A binder for this site has to handle grease and charge at close quarters. The target is the addiction module toxin RelE from Methylobacteriaceae, and its largely helical face mixes alanine, leucine and tyrosine with acidic and basic side chains. Covering the nonpolar patches can pay, but burying a charge without a partner costs energy.

Target sequence: MRIYATSAFARLAGKEGVSDADLIDAVERAERGQIDGPIGKLLIKQRIARPAQGRARGFRAILAHKVGEVVVFLYLFPKSARANLTGPERAAYQDYAETLTRHTEADFARLVAERGWRQIG

Starting antibody Fv: VH: QVQLQESGPGLVKPSETLSVTCTVSGGSSSSSIDYVGWIRQPPGKGLEWIGSIYLSVSTKYNPSLKSRVTISVDTSKNQFSLKLSSVTAADTAVYYCARRLGFQFENDRLIRNNMFSHWGQGTLVTVSS VL: DIQMTQSPSTLSASVGDSVTITCRASQSIYDYLAWYQQKPGKAPKLLIYKASTLQSGVPSRFSGSGSGTEFTLTISSLQPDDFATYYCQQTLSRSVTFGQGTKLEIK

Here is the predicted structure of the unmutated complex.
């Protein structure tokens, strides 16, 4: 299982104090089919559980998720916020997810090394 | 300072495969954000999109050409290739490659805009016996 | 596919005139529209994207407006350099479509 965060997501997660352990837990739940909801093929909304603060006041994330293979964290938002994607935004995230889940390890390594992406786990 | 340059055969016989290459400089063709599209224009006619490859791994084709077209990339050379099979005189056109700068974020949300900001000069390919 | 229809097909005007070119989409494309200028023997040049945003280096006499299905390109105070063919393109879908073009000719 390969877990990545875009540079934008990594910046947001750092700002909000969301740990790698929180993100790994979210991925493990998603691998068991426990998700907040599908958004499209290979694209899910997932709760970020924060055990020290309880789950009632956590965050949600938009992930590209290919079960058993790869996760890319794309966007982080407070649990109280509504993640209402417009039609164009949904299409954009869907295309991005489809493309990213086809990336090789070398492609992601280049993004981590050169474009501020993070590998998690 | 992105620059694109097409190179093509000039003349292709009917029923054969048309092949054009596009060399991109001033940017990374292997970036997960980059788009390269192929557009053609028959003499005196309008623009027709052929297909695009973006993030160097994902392709999309014009449905009217999909059965005959292949777009590929050689990332080591920053070269994009177009192949169009079983050509006829109707495939005579100027062939352009064009580039869109990647995905953008507005208010930390992803947007995608499929416009073409940089174009090559074009190369004429004539299909004739 | 999203069909793009331009009008008029040909437009005659004089230097100093103001002209408007219209582009219609077969379904809502929100504000995902681009305008291109093409001179004979040259590649198209991006003028406007996201319906109304001027590309860097494009003179302010070019302006775009519209959303949904109806869009316009306006060129105020035409210059000799502006006589060309103009294309619109919906930029929403990965399946790219262009309008058929509008030829702006000197009167």
């Amino acid at each position: 299982m390969r877990i990545y965060a875009t540079s934008a997501f990594a910046r947001l997660a750092g700002k909000e104090g969301v740990s790698d352990a929180d993100l790994i837990d979210a991925v493990e739940r998603a691998e068991r089919g426990q998700i907040d909801g599908p958004i499209g093929k290979l694209l899910i909304k997932q709760r970020i559980a924060r055990p020290a603060q309880g789950r009632a006041r956590g965050f949600r994330a938009i992930l590209a998720h290919k079960v058993g293979e790869v996760v890319v964290f794309l966007y982080l938002f407070p649990k109280s916020a509504r993640a209402n994607l417009t039609g164009p935004e949904r299409a954009a995230y869907q295309d991005y997810a489809e493309t990213l889940t086809r990336h090789t390890e070398a492609d992601f390594a280049r993004l981590v090394a050169e474009r501020g992406w993070r590998q998690i786990g | 300072q992105v620059q694109l340059q097409e190179s093509g055969p000039g003349l292709v016989k009917p029923s054969e495969t048309l092949s054009v290459t596009c060399t991109v400089s001033g940017g990374s063709s292997s970036s997960s954000i980059d788009y390269v599209g192929w557009i053609r224009q028959p003499p005196g006619k309008g623009l027709e999109w052929i297909g695009s490859i973006y993030l160097s791994v994902s392709t999309k084709y014009n449905p009217s050409l999909k059965s005959r077209v292949t777009i590929s990339v050689d990332t080591s050379k920053n070269q994009f290739s177009l192949k169009l099979s079983s050509v006829t005189a109707a495939d005579t056109a100027v062939y352009y490659c064009a580039r869109r700068l990647g995905f953008q974020f507005e208010n930390d949300r992803l947007i995608r805009n499929n416009m073409f900001s940089h174009w090559g000069q074009g190369t004429l390919v004539t299909v004739s016996s | 596919d999203i069909q793009m229809t331009q009008s008029p097909s040909t437009l005659s005007a004089s230097v100093g005139d103001s002209v408007t070119i219209t582009c219609r989409a077969s379904q809502s494309i929100y504000d995902y529209l681009a305008w291109y200028q093409q001179k004979p023997g040259k590649a198209p040049k991006l003028l406007i994207y996201k319906a109304s945003t001027l590309q860097s280096g494009v003179p302010s006499r070019f302006s775009g407006s519209g959303s949904g299905t109806e869009f316009t390109l306006t060129i105020s105070s035409l210059q000799p350099d502006d006589f060309a063919t103009y294309y619109c393109q919906q930029t929403l879908s990965r399946s790219v479509t262009f309008g058929q073009g509008t030829k702006l000719e000197i009167k």

All structures and binding outcomes here were computed, and none was measured. Numbering runs sequentially along each chain, with no antibody scheme applied.

In the starting model, heavy-chain CDR-H3 supplied most of the contacts. Its F103, F105 and L110 lay against RelE's A8, A92, Y93 and Y96, while its D108, R109 and R112 paired with RelE's R11, E89 and D95, respectively. Heavy-chain Y54 and S58 met target T99, and light-chain Y30, Y32 and L92 gathered around target P88.

Predicted binding after the first candidate, heavy-chain F105L+D108Y+L110Y, was greatly reduced, so the starting design stayed. F105 had covered target A8, D108 had paired with target R11, and L110 had nestled against target A92, Y93 and Y96. No reliable pose emerged, so lost charge pairing and crowding by the tyrosines are only possible explanations.

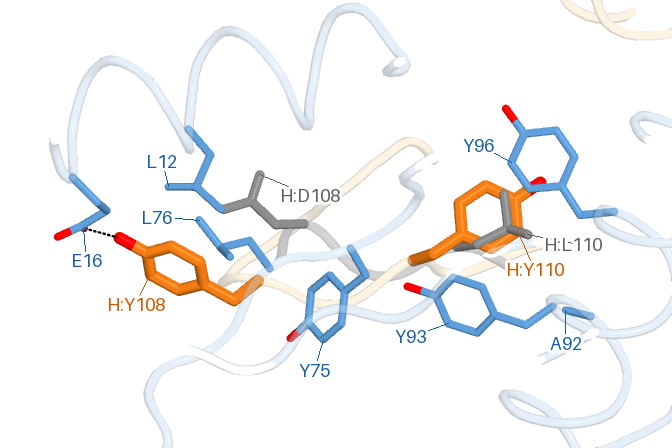
Heavy-chain L110Y and D108Y near target L12, Y75, Y93 and Y96, with old side chains gray, new ones orange and target residues blue. Dashes in these pictures mark polar contacts in a single prediction; the text follows the consensus of the predictions, so the two can differ.

Heavy-chain V57W+D108H+L110M made predicted binding much weaker. V57 had only grazed target H103 and D107, but the other mutations again removed the acid facing target R11 and reshaped the leucine beside target Y93. The placement was too uncertain to show what the replacements did.

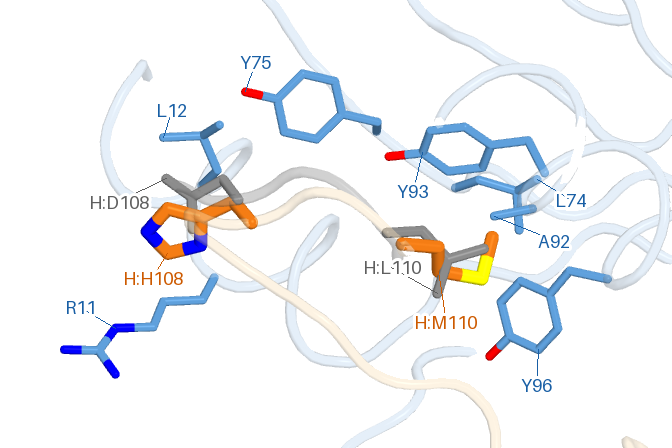
Heavy-chain L110M and D108H with target R11, L12, Y93 and Y96.

Heavy-chain F103V+D108N with light-chain L92Y shifted modelled binding unfavorably. The original residues had touched target Y96, R11 and P88, respectively. Asparagine keeps aspartate's shape without its charge, and valine offers less surface than phenylalanine, but with no dependable pose neither can be singled out.

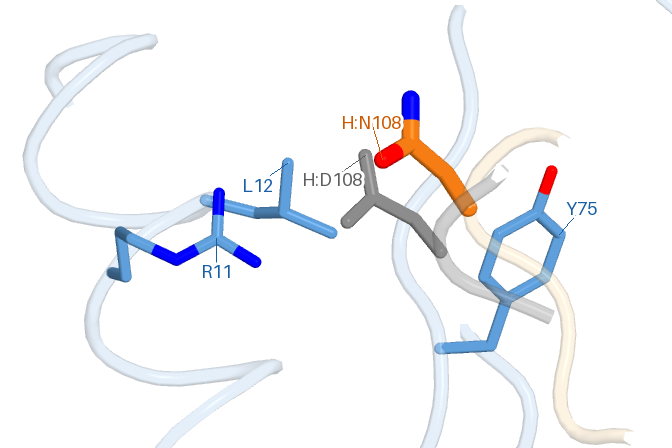
Heavy-chain D108N beside target R11, L12 and Y75.

Once heavy-chain S32V+S56R and light-chain D31N were in the sequence, predicted affinity was much higher, and this became the best design so far. None of the old residues had held a steady contact. Heavy-chain R56 now formed a salt bridge with target D107, plausibly because arginine reaches an acid that serine could not. The other replacements made no stable contact, though their contributions were not tested separately.

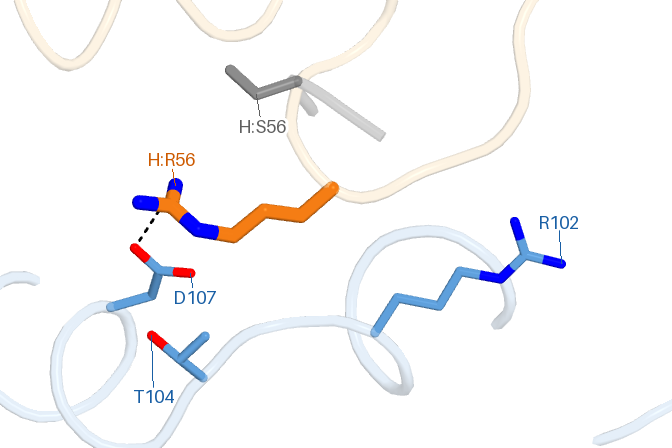
Heavy-chain S56R near target R102, T104 and D107, with the old binder laid onto the new pose.

For the heavy-chain L110I+R112H variant, predicted affinity fell sharply. Isoleucine kept leucine's packing and its backbone hydrogen bond to target Y93. Histidine, shorter than arginine and usually neutral, lay against target A92 and D95 but lost the salt bridge to D95. Heavy-chain F105 also came away from target T6 and A8, so both charge pairing and loop fit may have suffered.

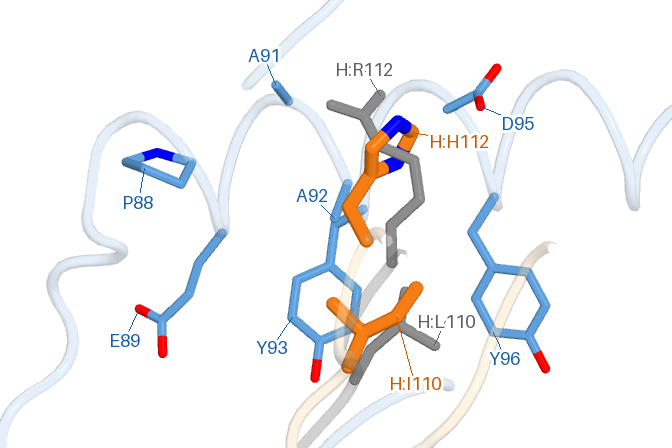
Heavy-chain L110I and R112H with target A92, Y93, D95 and Y96.

The computed effect of heavy-chain I33Y+D34Y+Q104V was unfavorable. D34 had brushed target R110, and none of the three positions held a steady contact before or after. The contacts do not explain this loss.

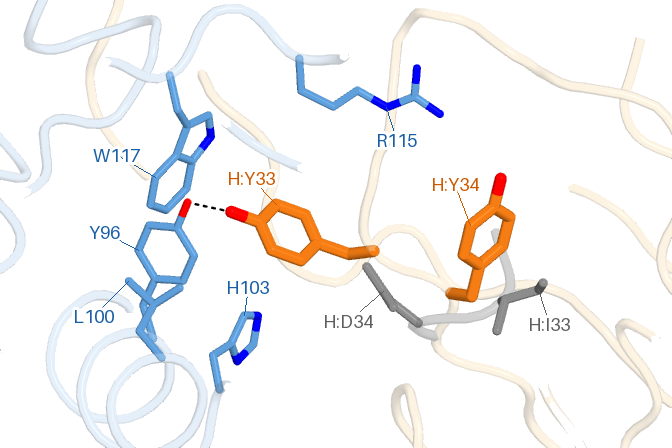
Heavy-chain I33Y and D34Y near target Y96, L100 and H103, with the old binder overlaid on the new pose.

Predicted binding after heavy-chain I33Y+Y54R+L55P was improved, and all three were carried forward. None of these positions had been steadily engaged in the best design so far, Y54 having lost its starting contacts. Now R54 formed a salt bridge with target D95 and a hydrogen bond with target T99. Y33 lay across target Y96, T99, L100 and H103, hydrogen bonding to the histidine. P55 stayed out of contact, while heavy-chain Y35 gained a hydrogen bond to target D95. The same I33Y had made no contact in the previous candidate, so its role seemed to depend on the accompanying mutations.

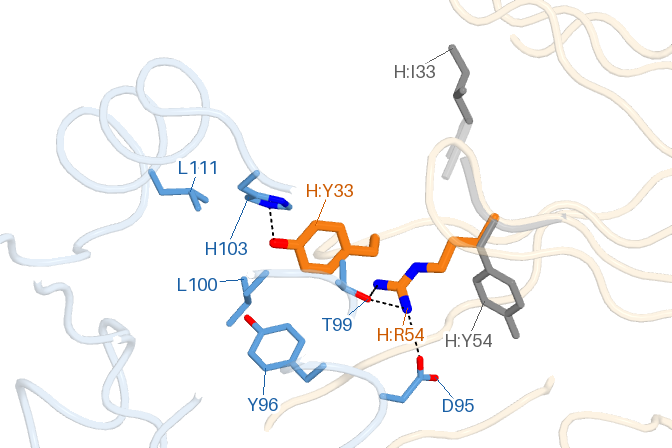
Heavy-chain I33Y and Y54R with target D95, Y96, T99 and H103, the old binder superimposed on the new pose.

Heavy-chain R109W+L110W with light-chain Y30W made computed binding far weaker. Heavy-chain R109 had hydrogen bonded to target Y75 and paired with target E89, and tryptophan cannot replace that charge. Bulky rings may also have fitted poorly against target Y93 and P88, but no trustworthy pose was available to check.

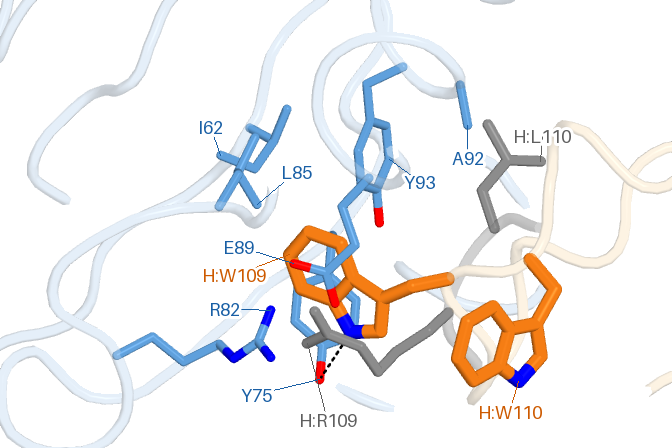
Heavy-chain R109W and L110W near target Y75, E89, A92 and Y93.

Placed in the best design so far, heavy-chain F103W+D108E+R112L moved predicted binding unfavorably. E108 preserved the salt bridge to target R11, and W103 kept its packing while adding target T99 and a hydrogen bond to target D95. L112 still touched that aspartate but could not pair with its charge. This is a plausible cost, although the larger residues at the other positions could also have strained the loop.

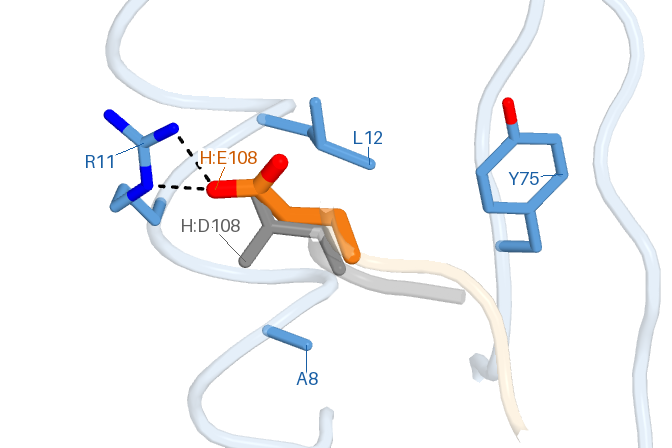
Heavy-chain D108E beside target A8, R11, L12 and Y75.

With heavy-chain S29W+D108V+I111Y in the sequence, expected affinity was lower. V108 gave up the salt bridge to target R11 and settled against target A8, L12 and Y75, suggesting that nonpolar packing was a poor substitute. Position 29 remained out of contact and position 111 still only skimmed target A92. Contacts elsewhere with target D95 and T99 also disappeared.

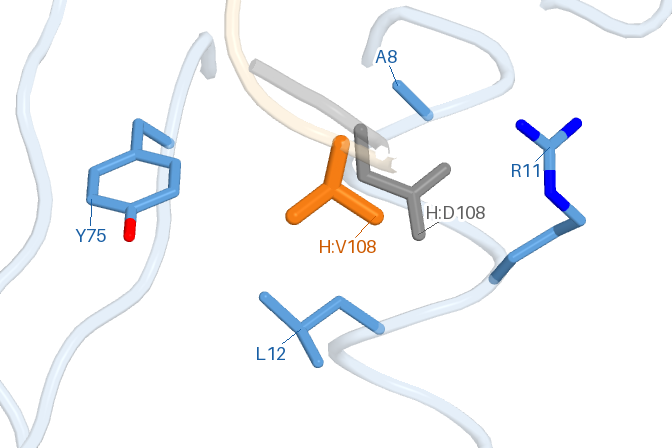
Heavy-chain D108V with target A8, R11, L12 and Y75.

For heavy-chain S29I+R100Y, modelled affinity rose, making this the best design so far. Neither position held a steady contact before or after, but CDR-H1 engaged differently. Heavy-chain S30 and S31 gained hydrogen bonds to target R110 and D107, respectively, and heavy-chain V32 packed against that aspartate. Meanwhile heavy-chain Y33 left target Y96 and H103. The benefit was probably indirect, perhaps through loop shape.

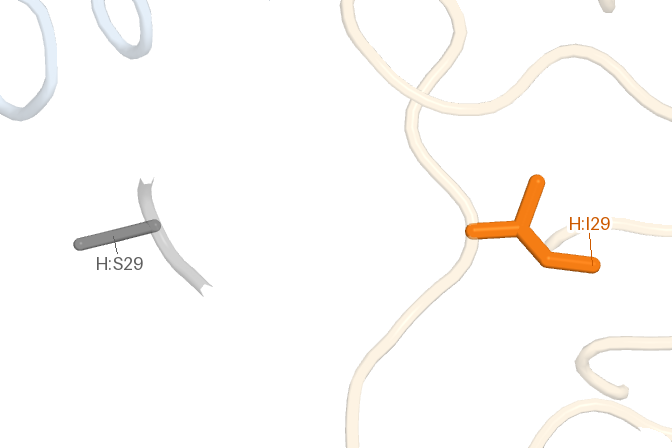
Heavy-chain S29I, with the old binder laid onto the new pose and no target residue close enough to draw.

The predicted effect of heavy-chain S30A with light-chain Y32F was roughly neutral, and the pair was not kept. Phenylalanine covered target P88 as tyrosine had, so the hydroxyl appeared unnecessary. Alanine lost the hydrogen bond to target R110, and those from heavy-chain S31 to target D107 and heavy-chain Y33 to target E114 went too. These bonds may be worth little, as is common where water competes.

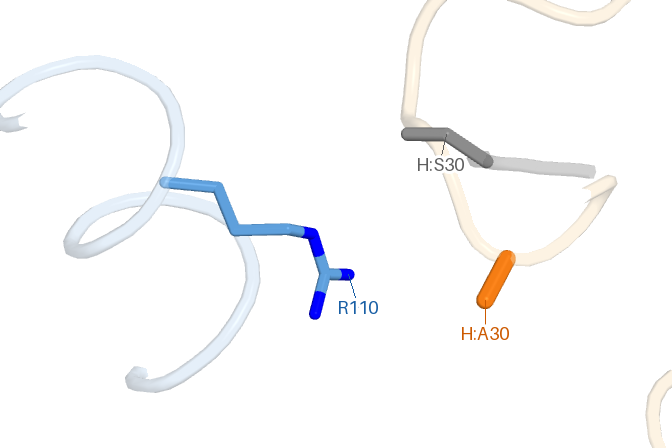
Heavy-chain S30A beside target R110.

Computed binding after heavy-chain V32G with light-chain R94K was severely reduced. The valine had packed against target H103, D107 and L111, whereas glycine only grazed target T99, and neighboring CDR-H1 contacts were lost. The lysine gained a salt bridge to target D95, which arginine had merely brushed. Lost packing and a more flexible loop seem the likelier causes.

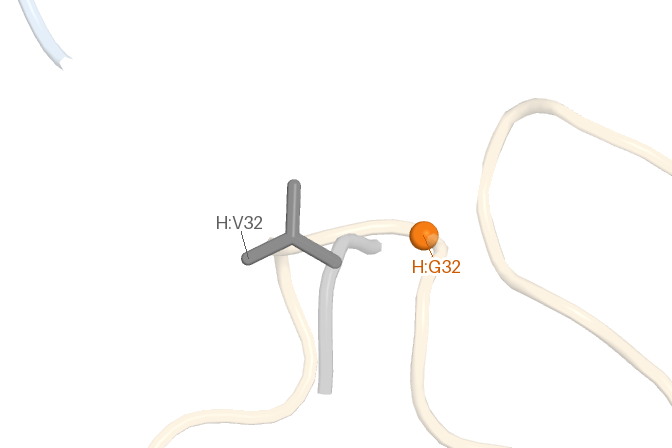
Heavy-chain V32G, with the old binder overlaid on the new pose and no target residue near enough to show.

Heavy-chain S30T+F103L made predicted binding much weaker. Threonine lost serine's hydrogen bond to target R110, while leucine stayed on target D95 and Y96 but traded T99 for A92. Heavy-chain V32 also withdrew from target D107 and L111. Since losing the serine's bond had been tolerated earlier, disturbed packing is the better guess.

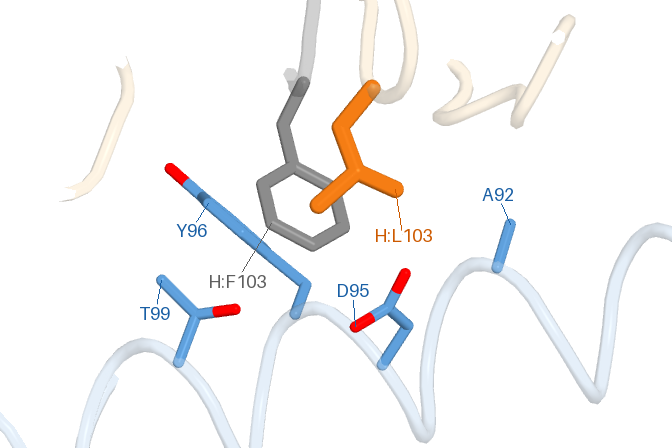
Heavy-chain F103L with target A92, D95, Y96 and T99.

Heavy-chain F103L, this time with light-chain Y32F, shifted computed binding unfavorably. The leucine again exchanged target T99 for A92, and CDR-H1 lost contacts with target D107 and R110. The light-chain ring stayed on target P88. Because Y32F had appeared in a neutral candidate, suspicion falls on F103L, whose smaller side chain may cover this helix less well.

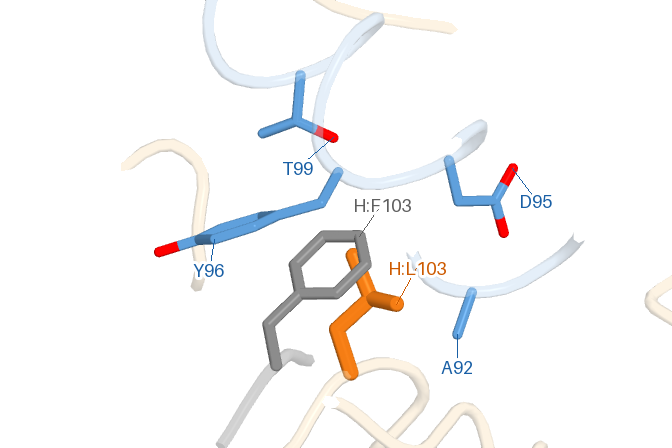
Heavy-chain F103L among target A92, D95, Y96 and T99.

Once heavy-chain S30N+S31G+L110I was introduced, predicted affinity was lower. N30 rested on target R110 without a hydrogen bond, and G31 lost the bond to target D107. I110 kept target Y93 and Y96 but swapped A92 for L74. Either isoleucine's different branching or glycine's flexibility could have spoiled the fit.

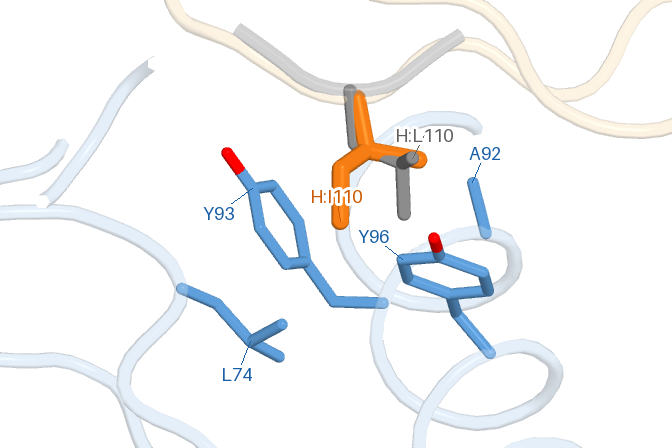
Heavy-chain L110I with target L74, A92, Y93 and Y96.

For heavy-chain S28Q+Y33E+V57E, expected affinity fell. Y33 had lain against target R110 and R115 and hydrogen bonded to target E114, while its replacement touched target L111 and formed a salt bridge with R115. E57 gained a hydrogen bond to target T99 but lost valine's packing on target R102, and position 28 stayed out of contact. Heavy-chain R54 also lost its salt bridge to target D95. The new acids apparently did not repay what was lost.

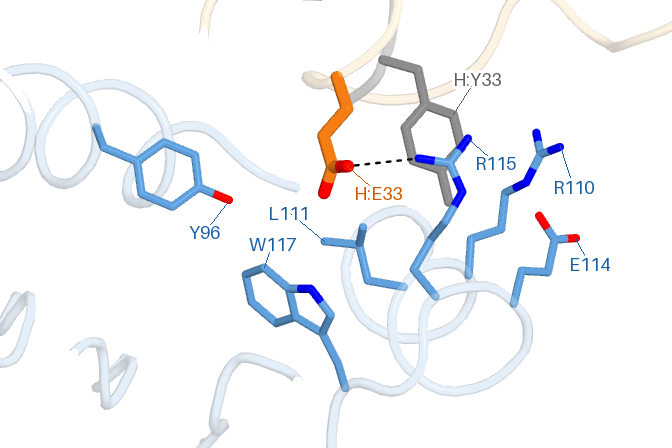
Heavy-chain Y33E near target R110, L111, E114 and R115.

The overall best design carried heavy-chain S29I+S32V+I33Y+Y54R+L55P+S56R+R100Y and light-chain D31N. It was predicted to bind far better than the start, with a confidently modelled interface.

Final sequence: VH: QVQLQESGPGLVKPSETLSVTCTVSGGSISSVYDYVGWIRQPPGKGLEWIGSIRPRVSTKYNPSLKSRVTISVDTSKNQFSLKLSSVTAADTAVYYCARYLGFQFENDRLIRNNMFSHWGQGTLVTVSS VL: DIQMTQSPSTLSASVGDSVTITCRASQSIYNYLAWYQQKPGKAPKLLIYKASTLQSGVPSRFSGSGSGTEFTLTISSLQPDDFATYYCQQTLSRSVTFGQGTKLEIK

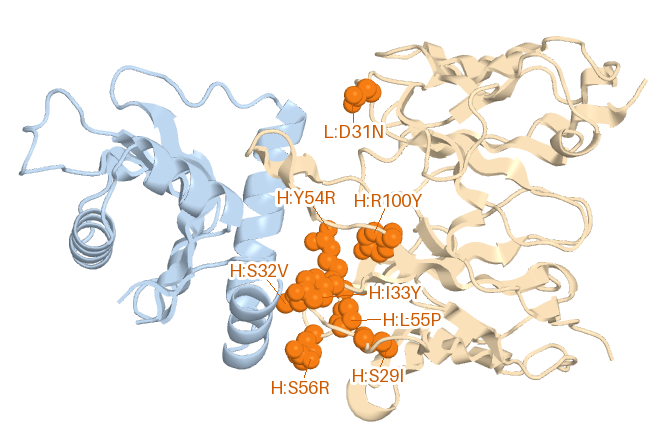
The final complex, with the target pale blue, the binder pale orange and side chains that differ from the start as orange spheres.

Mutations always came in groups, so preferences at single positions remain inferences. The predictions favor keeping heavy-chain CDR-H3 as the core, with phenylalanines at 103 and 105 around target Y96 and leucine at 110 against target A92, Y93 and Y96. Its charges are best kept complementary, with aspartate at 108 for target R11 and arginines at 109 and 112 for target E89 and D95.

Beyond that core, they favor heavy-chain arginines at 54 and 56 for target D95 and D107, a compact hydrophobic side chain at 32 against target H103 and L111, and tyrosine at 33 by target R110 and R115. Light-chain Y30, Y32 and L92 cover target P88, where phenylalanine at 32 also seemed acceptable.

The changes to avoid, by these predictions, are neutralizing the paired CDR-H3 charges, resizing or rebranching heavy-chain F103 and L110, putting glycine at heavy-chain 31 or 32, and trading packing for acids at heavy-chain 33 and 57. New salt bridges accompanied predicted gains when the existing core was kept, but did not rescue candidates that gave up packing to go with them.